# Design review of a minibinder for a GUN4-like domain

The target is a GUN4-like domain-containing protein from Chlorophyta: MESEAGMDYSTLKGLLAGGEFQAADDETRDLLIRLAGPEAVKRKWVYFTEVKFIPAADLQTMDALWRAASGGKFGYSVQKELWVQNRRYWEKFFKAIDWVQGEHNIYRKWPAGFTYSLKAAKGHLPLTNALRGTQLFKAIMEHPAFEKSKADARPDWLK

The starting design is a helical minibinder of 78 residues: SSSEERERLRREIERLKRRLRDLLSGKAYERALRERPGISPEEAQPALADEFSWEAVADKMEKIKKEIERLERELREA

This is the structural model for those sequences.
């Protein structure tokens, strides 16, 4: 497991290997806070402006562990692909990954409203709901760790 | 119930539905930022953190949904 920041991912790997997806999600959240630096640790949450300083190798390691444990169903890269496929519209994206419910697309309540198993929708895990709003999630999705190519998705009106 | 009462209920229901869409789309956050001109992203995060946490937004959405449902019942009975 590669880490530029010197993190130990063995706990996350073990939780995922055991199918303990809720605990794995909690560990992923703690790892993100620690990766964001000492101010994020003190505050206990990540500023979206701190995400760019998280090393790509560390984000890619966490993503690879989630993908491996889920047969490619879960992980930040999976979420990135679904977000782009839904034209970066939050309503469509959250509906596709089952983070909203009912005819009014109400946010699911954390933690009990989410599904911590392989029965969940593609892209359902990991959660960023302990993090502040969509700004942090957008910052993670736009991190260089998850760039597929220099010819990234264009707006619909360009194609 | 009157024609005017039904129209007031419809307008309020639509206002609440727009509010839900604004929360979901990020427009509510953008509006909150515009109400604080000159604020940096570093300043905005602590200033808006509690209001726009997932949990706070989820709670607000649930309350708005319940109010929409109440008004829809009133409209059907009016």
């Amino acid at each position: 497991m590669e880490s530029e920041a010197g993190m130990d991912y063995s706990t996350l790997k073990g939780l995922l290997a055991g199918g303990e997806f809720q605990a794995a999600d909690d560990e992923t959240r703690d790892l993100l806070i620690r990766l964001a630096g000492p101010e994020a640790v003190k505050r206990k949450w990540v500023y979206f402006t701190e995400v760019k300083f998280i090393p790509a190798a560390d984000l890619q390691t966490m993503d690879a562990l989630w993908r491996a444990a889920s047969g490619g169903k879960f992980g930040y890269s999976v979420q990135k692909e679904l977000w782009v496929q839904n034209r970066r519209y939050w309503e469509k994206f959250f509906k596709a990954i089952d983070w909203v419910q009912g005819e009014h697309n109400i946010y699911r309540k954390w933690p009990a409203g989410f599904t911590y198993s392989l029965k969940a929708a593609k892209g359902h895990l990991p959660l960023t709901n302990a993090l502040r709003g969509t700004q942090l999630f957008k910052a993670i999705m736009e991190h260089p760790a998850f760039e597929k190519s220099k010819a990234d998705a264009r707006p619909d009106w360009l194609k | 119930s009157s024609s005017e009462e039904r129209e007031r209920l419809r307008r309020e229901i639509e206002r609440l539905k727009r509010r839900l869409r604004d929360l979901l789309s990020g427009k509510a956050y953008e509006r909150a930022l515009r109400e604080r001109p000159g604020i940096s992203p570093e300043e905005a995060q602590p200033a808006l953190a509690d209001e726009f946490s997932w949990e706070a937004v989820a709670d607000k959405m649930e309350k708005i949904k319940k109010e929409i449902e109440r008004l829809e019942r009133e409209l059907r009975e009016a």

All structures and changes in binding described here are computed, not measured.

The binder meets a largely loop-built surface. Its first helix lays Leu20 against target His104 and Ile106, and Leu24 against target Glu91, Phe94 and Tyr107. From the second helix, Tyr29 reaches target Gln135. The third covers target Trp45, Tyr47, Phe48 and Thr49. The fourth sets Trp54 among target Phe94, Trp99, Tyr107 and Phe114, and pairs Asp59 with target Lys109. This design is the first running best.

Variant 1. The modeled complex suggests that Met61 to Gln, in the fourth helix, leaves binding about the same. Methionine rests on target Ile106 and Tyr107; glutamine keeps Ile106 and trades the Tyr107 packing for a hydrogen bond to its backbone, plausibly an even exchange. The edit is set aside.

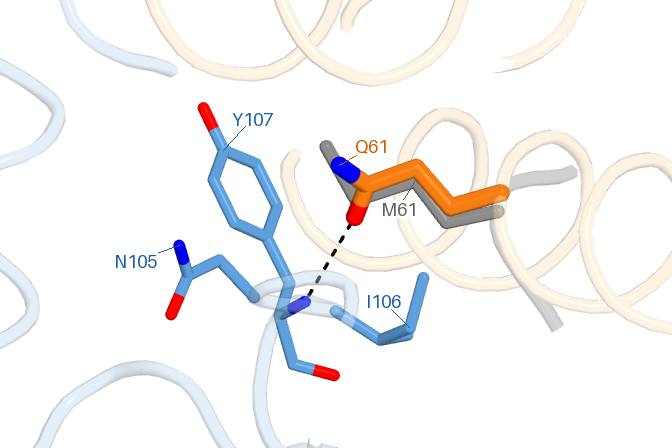
Met61 to Gln near target Asn105, Ile106 and Tyr107, with the old side chain gray, the new one orange and target residues blue. The close-ups each come from a single predicted structure, whose polar contacts are dashed; the description keeps to bonds found in a majority of the models.

Variant 2. Under Glu42 to Leu, predicted binding is essentially unaffected. This third-helix residue moves its contact from target Thr49 to Tyr47, so one patch of packing seems to substitute for another. Glu42 stays.

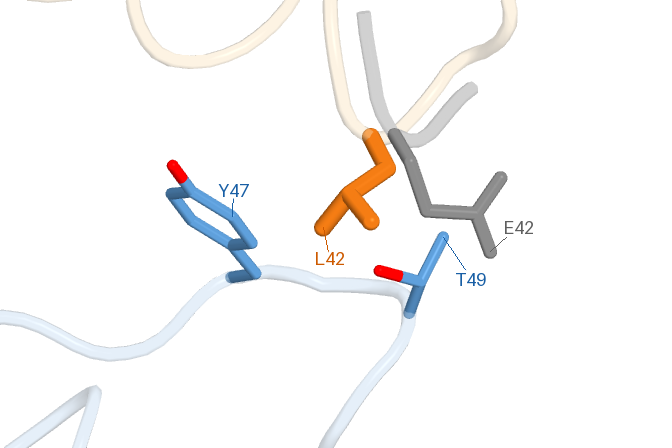
Glu42 to Leu beside target Tyr47 and Thr49.

Variant 3. Gln45 to Tyr, Trp54 to Phe and Ile68 to Thr together are expected to lower affinity sharply, and no reliable complex emerges. Gln45 normally hydrogen-bonds to target Thr49 and the Phe48 backbone, while Ile68 only grazes target His104. Phenylalanine is smaller than Trp54 and cannot donate its hydrogen bond to the target Arg108 backbone. Either lost polar anchor could matter, but the edits cannot be separated.

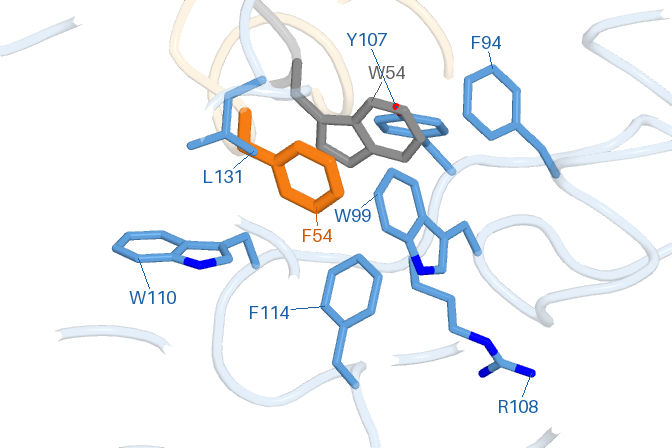
Trp54 to Phe among target Phe94, Trp99, Tyr107, Arg108 and Phe114.

Variant 4. With Leu20 to Ile, Leu24 to Glu and Met61 to Gln, predicted binding moves upward. Ile20 keeps target His104 but leaves Ile106. Glu24 gives up target Phe94, keeps Glu91 and Tyr107, and gains a hydrogen bond from its backbone to Tyr107. Gln61 again bonds to the backbone of that tyrosine, and binder Leu33 and Ile68 now rest on target Gln135 and His104, respectively. Since Gln61 alone was neutral, the gain presumably needs one or both first-helix edits. All three carry forward in the new running best.

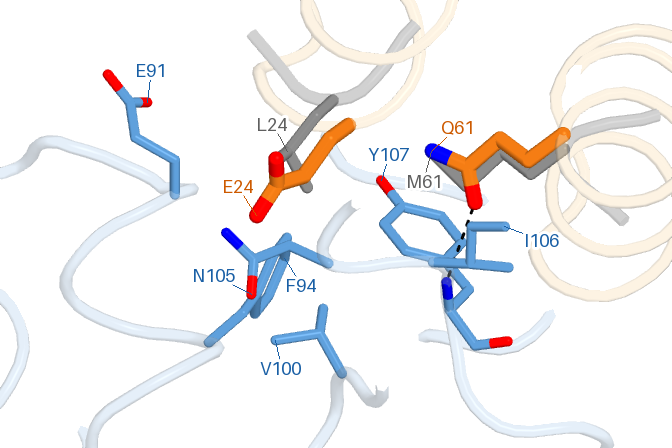
Leu24 to Glu and Met61 to Gln near target Glu91, Phe94, Ile106 and Tyr107.

Variant 5. The model suggests that Tyr29 to Glu greatly loosens binding compared with the running best. The ring lies on target Gln135, whereas glutamate touches target Gly133, Thr134 and Gln135 and hydrogen-bonds to the last two. The added contacts do not explain the loss; stripping water from a carboxylate may cost more than they return.

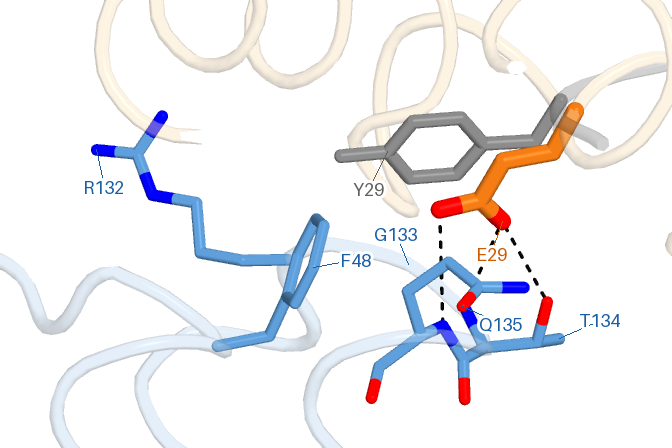
Tyr29 to Glu beside target Gly133, Thr134 and Gln135.

Variant 6. Under Glu24 to Ile, Ser53 to Phe and Ala58 to Asp, predicted binding is much worse. Ile24 adds packing against target Phe94, Val100 and Ile106. Phe53, in a loop, only skims the target, as serine did. Asp58 leaves target Tyr107 and forms a salt bridge with Arg132. Elsewhere, hydrogen bonds from the binder Leu23 backbone to target Tyr107 and from binder Glu42 to target Thr49 disappear. Those losses may outweigh the gains, though no single edit can be blamed.

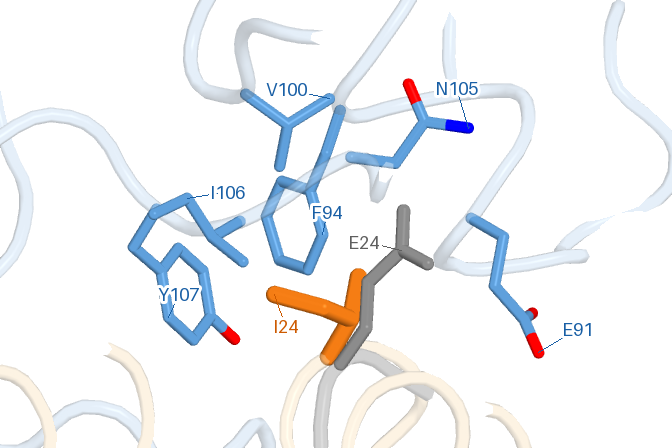
Glu24 to Ile near target Glu91, Phe94, Val100, Ile106 and Tyr107.

Variant 7. Gln45 to Val, Ala49 to Tyr and Trp54 to Val are expected to cut affinity steeply, leaving no dependable pose. Valine can supply neither the side-chain hydrogen bonds of Gln45 nor the broad ring of Trp54, and tyrosine may crowd the spot where alanine meets target Trp45. Any of these could contribute.

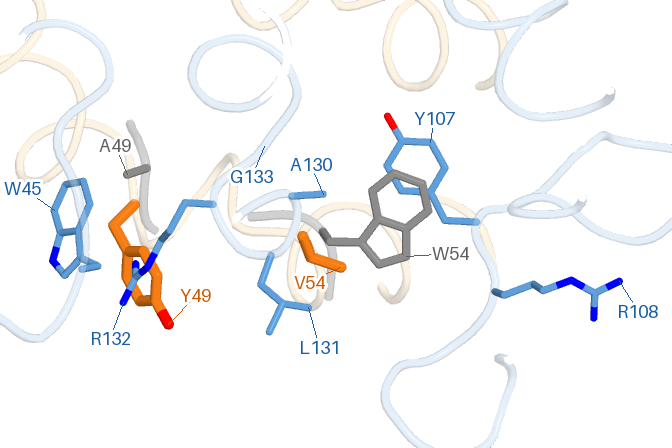
Trp54 to Val and Ala49 to Tyr, laid onto the earlier design's pose, near target Trp45, Tyr107 and Leu131.

Variant 8. For Lys63 to Glu, predicted binding shows no clear direction. Neither side chain holds a lasting target contact from this fourth-helix position, which probably explains why reversing the charge is tolerated. Lys63 is retained.

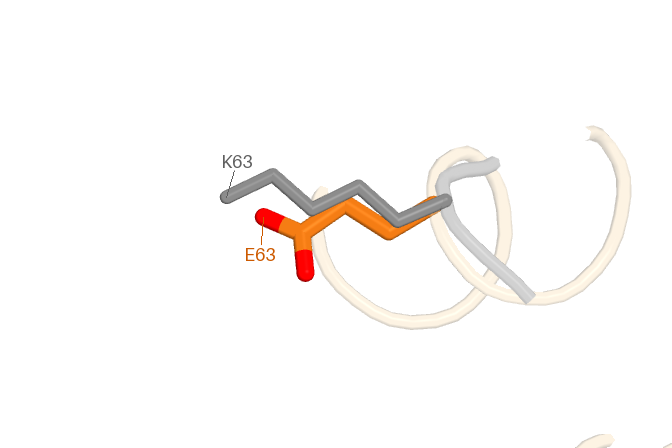
Lys63 to Glu, with no target residue close enough to draw.

Variant 9. Modeling suggests that Trp54 to Arg drastically loosens binding, with no trustworthy placement of the binder. In the running best, the indole sits among target Phe94, Trp99, Tyr107, Phe114, Ala130 and Leu131 and bonds to the Arg108 backbone. A flexible, charged side chain is probably a poor filler for this hydrophobic pocket. Replacing Trp54 is thus enough by itself to undo the modeled complex.

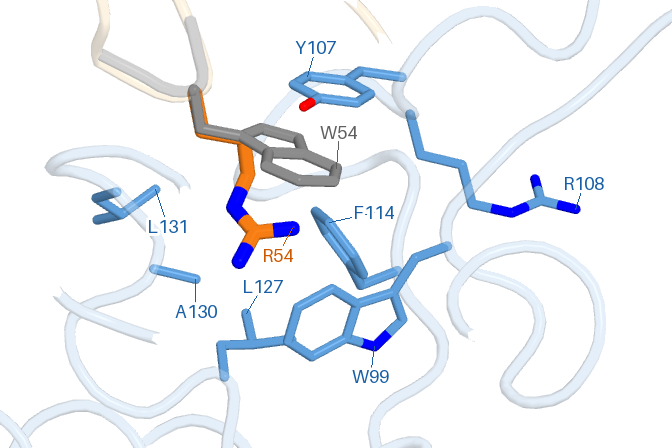
Trp54 to Arg, laid onto the earlier design's pose, among target Trp99, Tyr107, Phe114 and Leu131.

Variant 10. Under Glu55 to Leu, computed binding is worse. Both side chains lie against target Trp110, but binder Leu23 loses its backbone hydrogen bond to target Tyr107, and binder Leu33 leaves target Phe48 and Gln135. The local contact does not account for the result; the binder may seat differently without the glutamate.

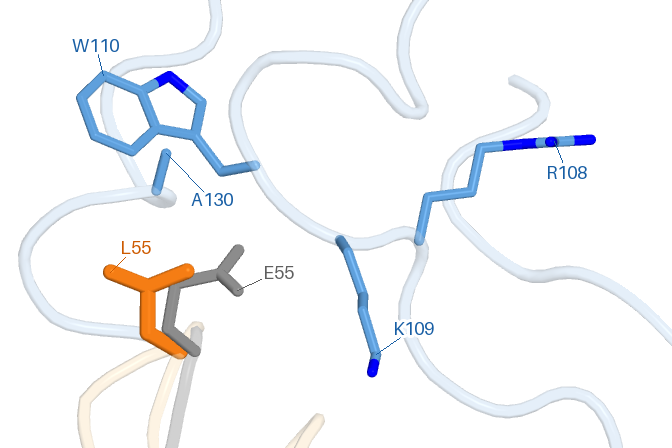
Glu55 to Leu beside target Lys109 and Trp110.

Variant 11. Pro46 to Asp, in the third helix, is expected to raise affinity. Proline only packs against target Tyr47, while aspartate keeps that contact and adds a hydrogen bond, a likely source of the gain. Binder Glu24 also picks up target Phe94 and Val100, and binder Glu30 bonds to target Gln135, although binder Leu33, Pro41 and Glu42 each shed a contact. This variant becomes the running best.

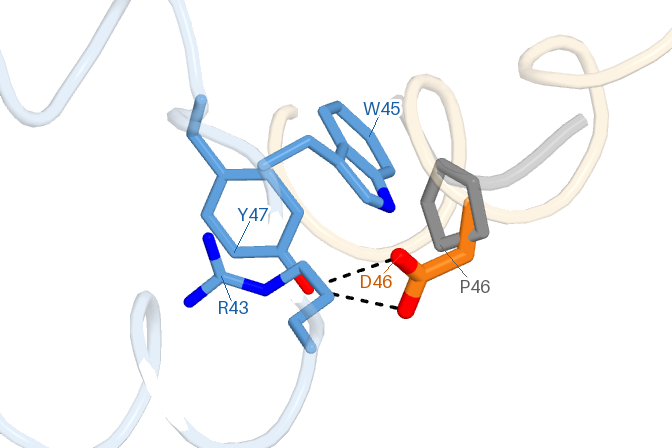
Pro46 to Asp near target Arg43, Trp45 and Tyr47.

Variant 12. With Ser1 to Gly, Glu4 to Pro and Arg18 to Gln, predicted binding holds level. These positions, at the N-terminus and in the first helix, make no persistent target contact before or after, so the interface has little to lose. None is adopted.

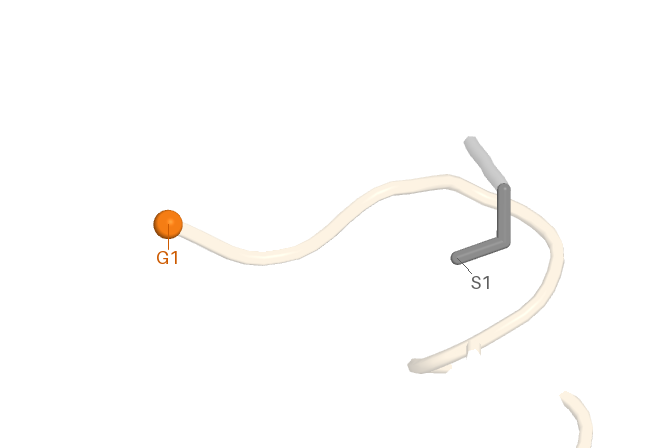
Ser1 to Gly, with the old binder laid onto the new pose and no target residue near enough to draw.

Variant 13. The modeled complex suggests that Arg19 to Glu, Arg21 to Lys and Ser25 to Thr loosen binding severely. Position 19 stays clear of the target. The faint contacts of position 21 move from target Glu91 to His104, and those of position 25 from target Trp90 and Thr134 to His104, Asn105 and Tyr107. Binder Trp54 loses its backbone hydrogen bond with target Leu131. The first helix appears to have moved, for reasons this combination cannot resolve.

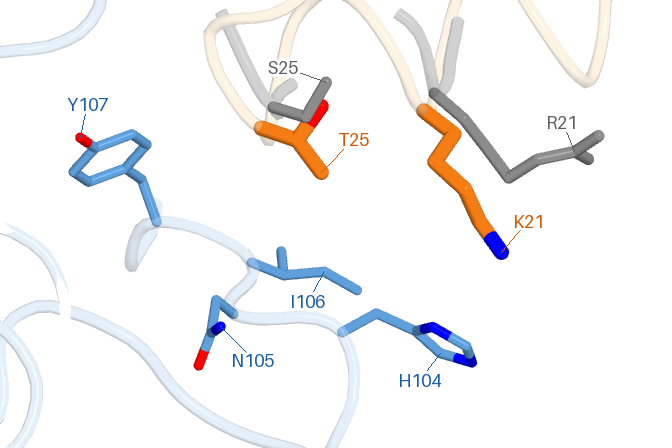
Ser25 to Thr and Arg21 to Lys near target His104, Asn105 and Tyr107, with the old binder laid onto the new pose.

Variant 14. Under Glu24 to Trp, predicted binding is far worse. The indole reaches target Trp90 and bonds to the Asn105 backbone, but leaves Val100. The backbones of binder residues 23 and 24 both lose their hydrogen bonds to target Tyr107, and binder Ile20 leaves target His104. The large ring probably pushes the first helix out of position.

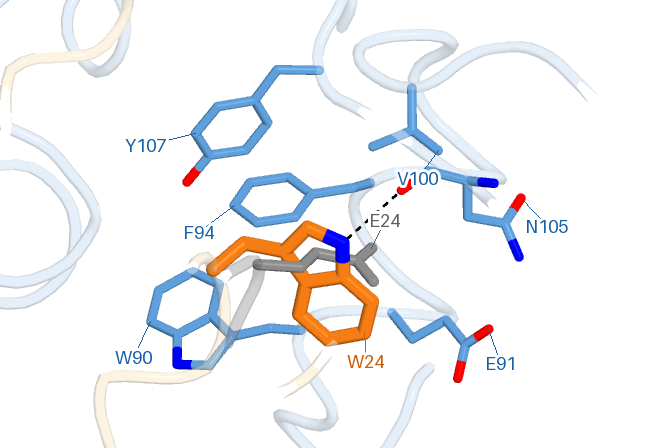
Glu24 to Trp among target Trp90, Glu91, Phe94, Asn105 and Tyr107.

Variant 15. Glu4 to Pro, Ser25 to Thr and Arg34 to Glu are expected to lower affinity greatly. Positions 4 and 34 remain away from the target, while Thr25 again brushes target His104, Asn105 and Tyr107. Suspicion falls on Thr25, the edit shared with variant 13, although it is not isolated here.

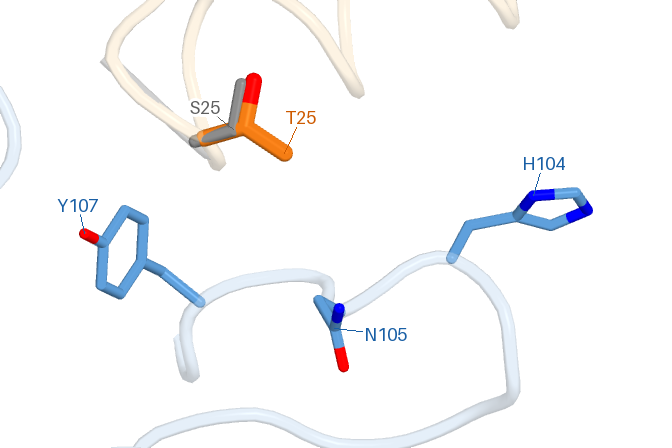
Ser25 to Thr near target His104, Asn105 and Tyr107, with the old binder laid onto the new pose.

Variant 16. For Ser25 to Thr alone, predicted binding heads steeply downward. Serine only grazes target Trp90 and Thr134, whereas threonine settles on target Ile106 in a shifted pose. Binder Ile20 leaves target His104, binder Glu24 leaves target Glu91, and binder Leu23 loses its bond to target Tyr107. The original seating apparently cannot accommodate the extra methyl group, which could also explain variants 13 and 15.

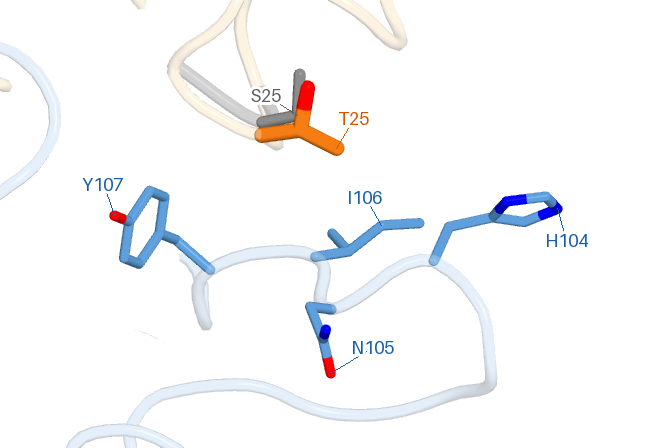
Ser25 to Thr near target Ile106 and Tyr107, with the old binder laid onto the new pose.

Variant 17. The model suggests that Lys27 to Arg, in the second helix, does not appreciably change binding. Lysine has no stable partner, and arginine forms a salt bridge with target Glu91. Such pairs often add little when exposed to water, which may apply here. Lys27 stays.

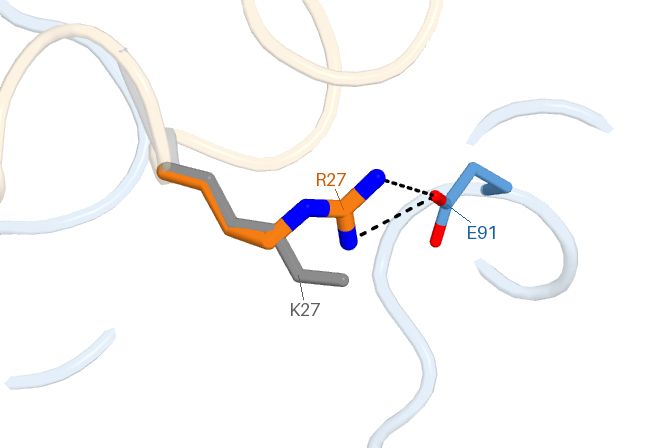
Lys27 to Arg beside target Glu91.

Variant 18. Under Arg21 to Lys, computed binding is about the same. Both side chains are positive and make only glancing contact with target Glu91, making this edit an unlikely cause of the drop in variant 13. Arg21 is kept.

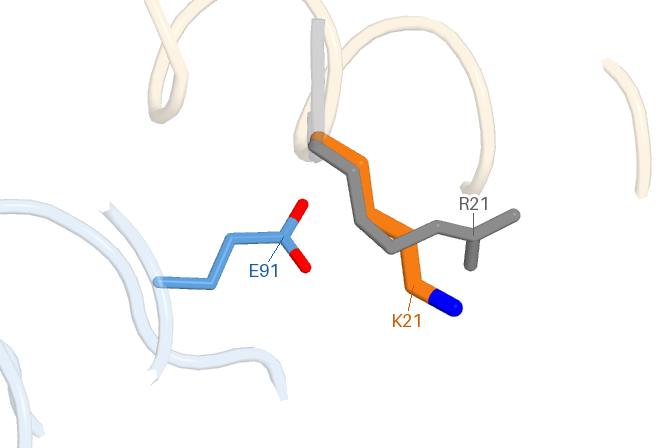
Arg21 to Lys beside target Glu91.

Variant 19. Glu77 to Ala is expected to leave affinity intact. Neither residue engages the target from the end of the fourth helix, and the running best stands.

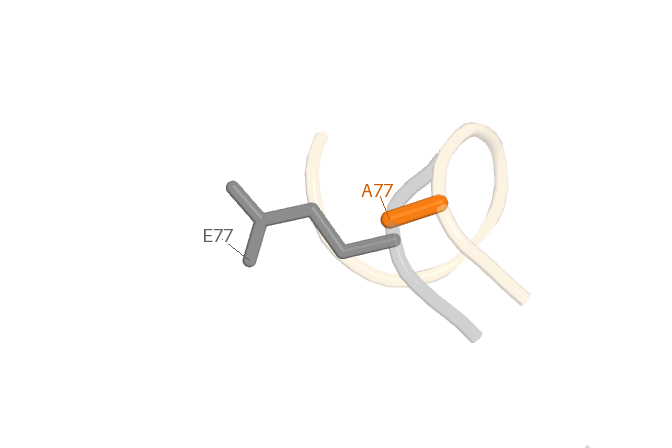
Glu77 to Ala, with no target residue close enough to draw.

The best design overall is variant 11, which carries Ile20, Glu24, Asp46 and Gln61. Its interface is modeled with confidence, and it is predicted to bind better than the start.

Its sequence is: SSSEERERLRREIERLKRRIRDLESGKAYERALRERPGISPEEAQDALADEFSWEAVADKQEKIKKEIERLERELREA

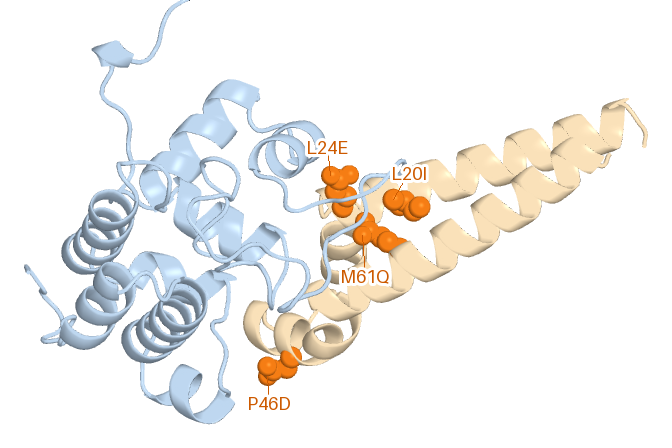
The final complex, with the target pale blue, the binder pale orange and side chains that differ from the start as orange spheres.

The predictions favor a binder anchored by tryptophan at position 54, filling the pocket around target Trp99, Tyr107 and Phe114. Around target Tyr107, they favor hydrogen bonds from the backbones of binder Leu23 and Glu24, with Ile20 and Gln61 packed nearby, though the edits at 20, 24 and 61 help only as a tested set. Near target Tyr47 and Thr49, they favor side chains that both pack and hydrogen-bond, such as binder Asp46 and Gln45, the latter changed only alongside Trp54. Binder position 25 prefers a small serine, 29 tyrosine over glutamate, and 55 glutamate over leucine.

The models argue against replacing Trp54, placing a bulky ring at 24 or branching the side chain at 25. Edits away from the target bring no predicted gain, and extra contacts are a poor bargain when they come with a displaced first helix.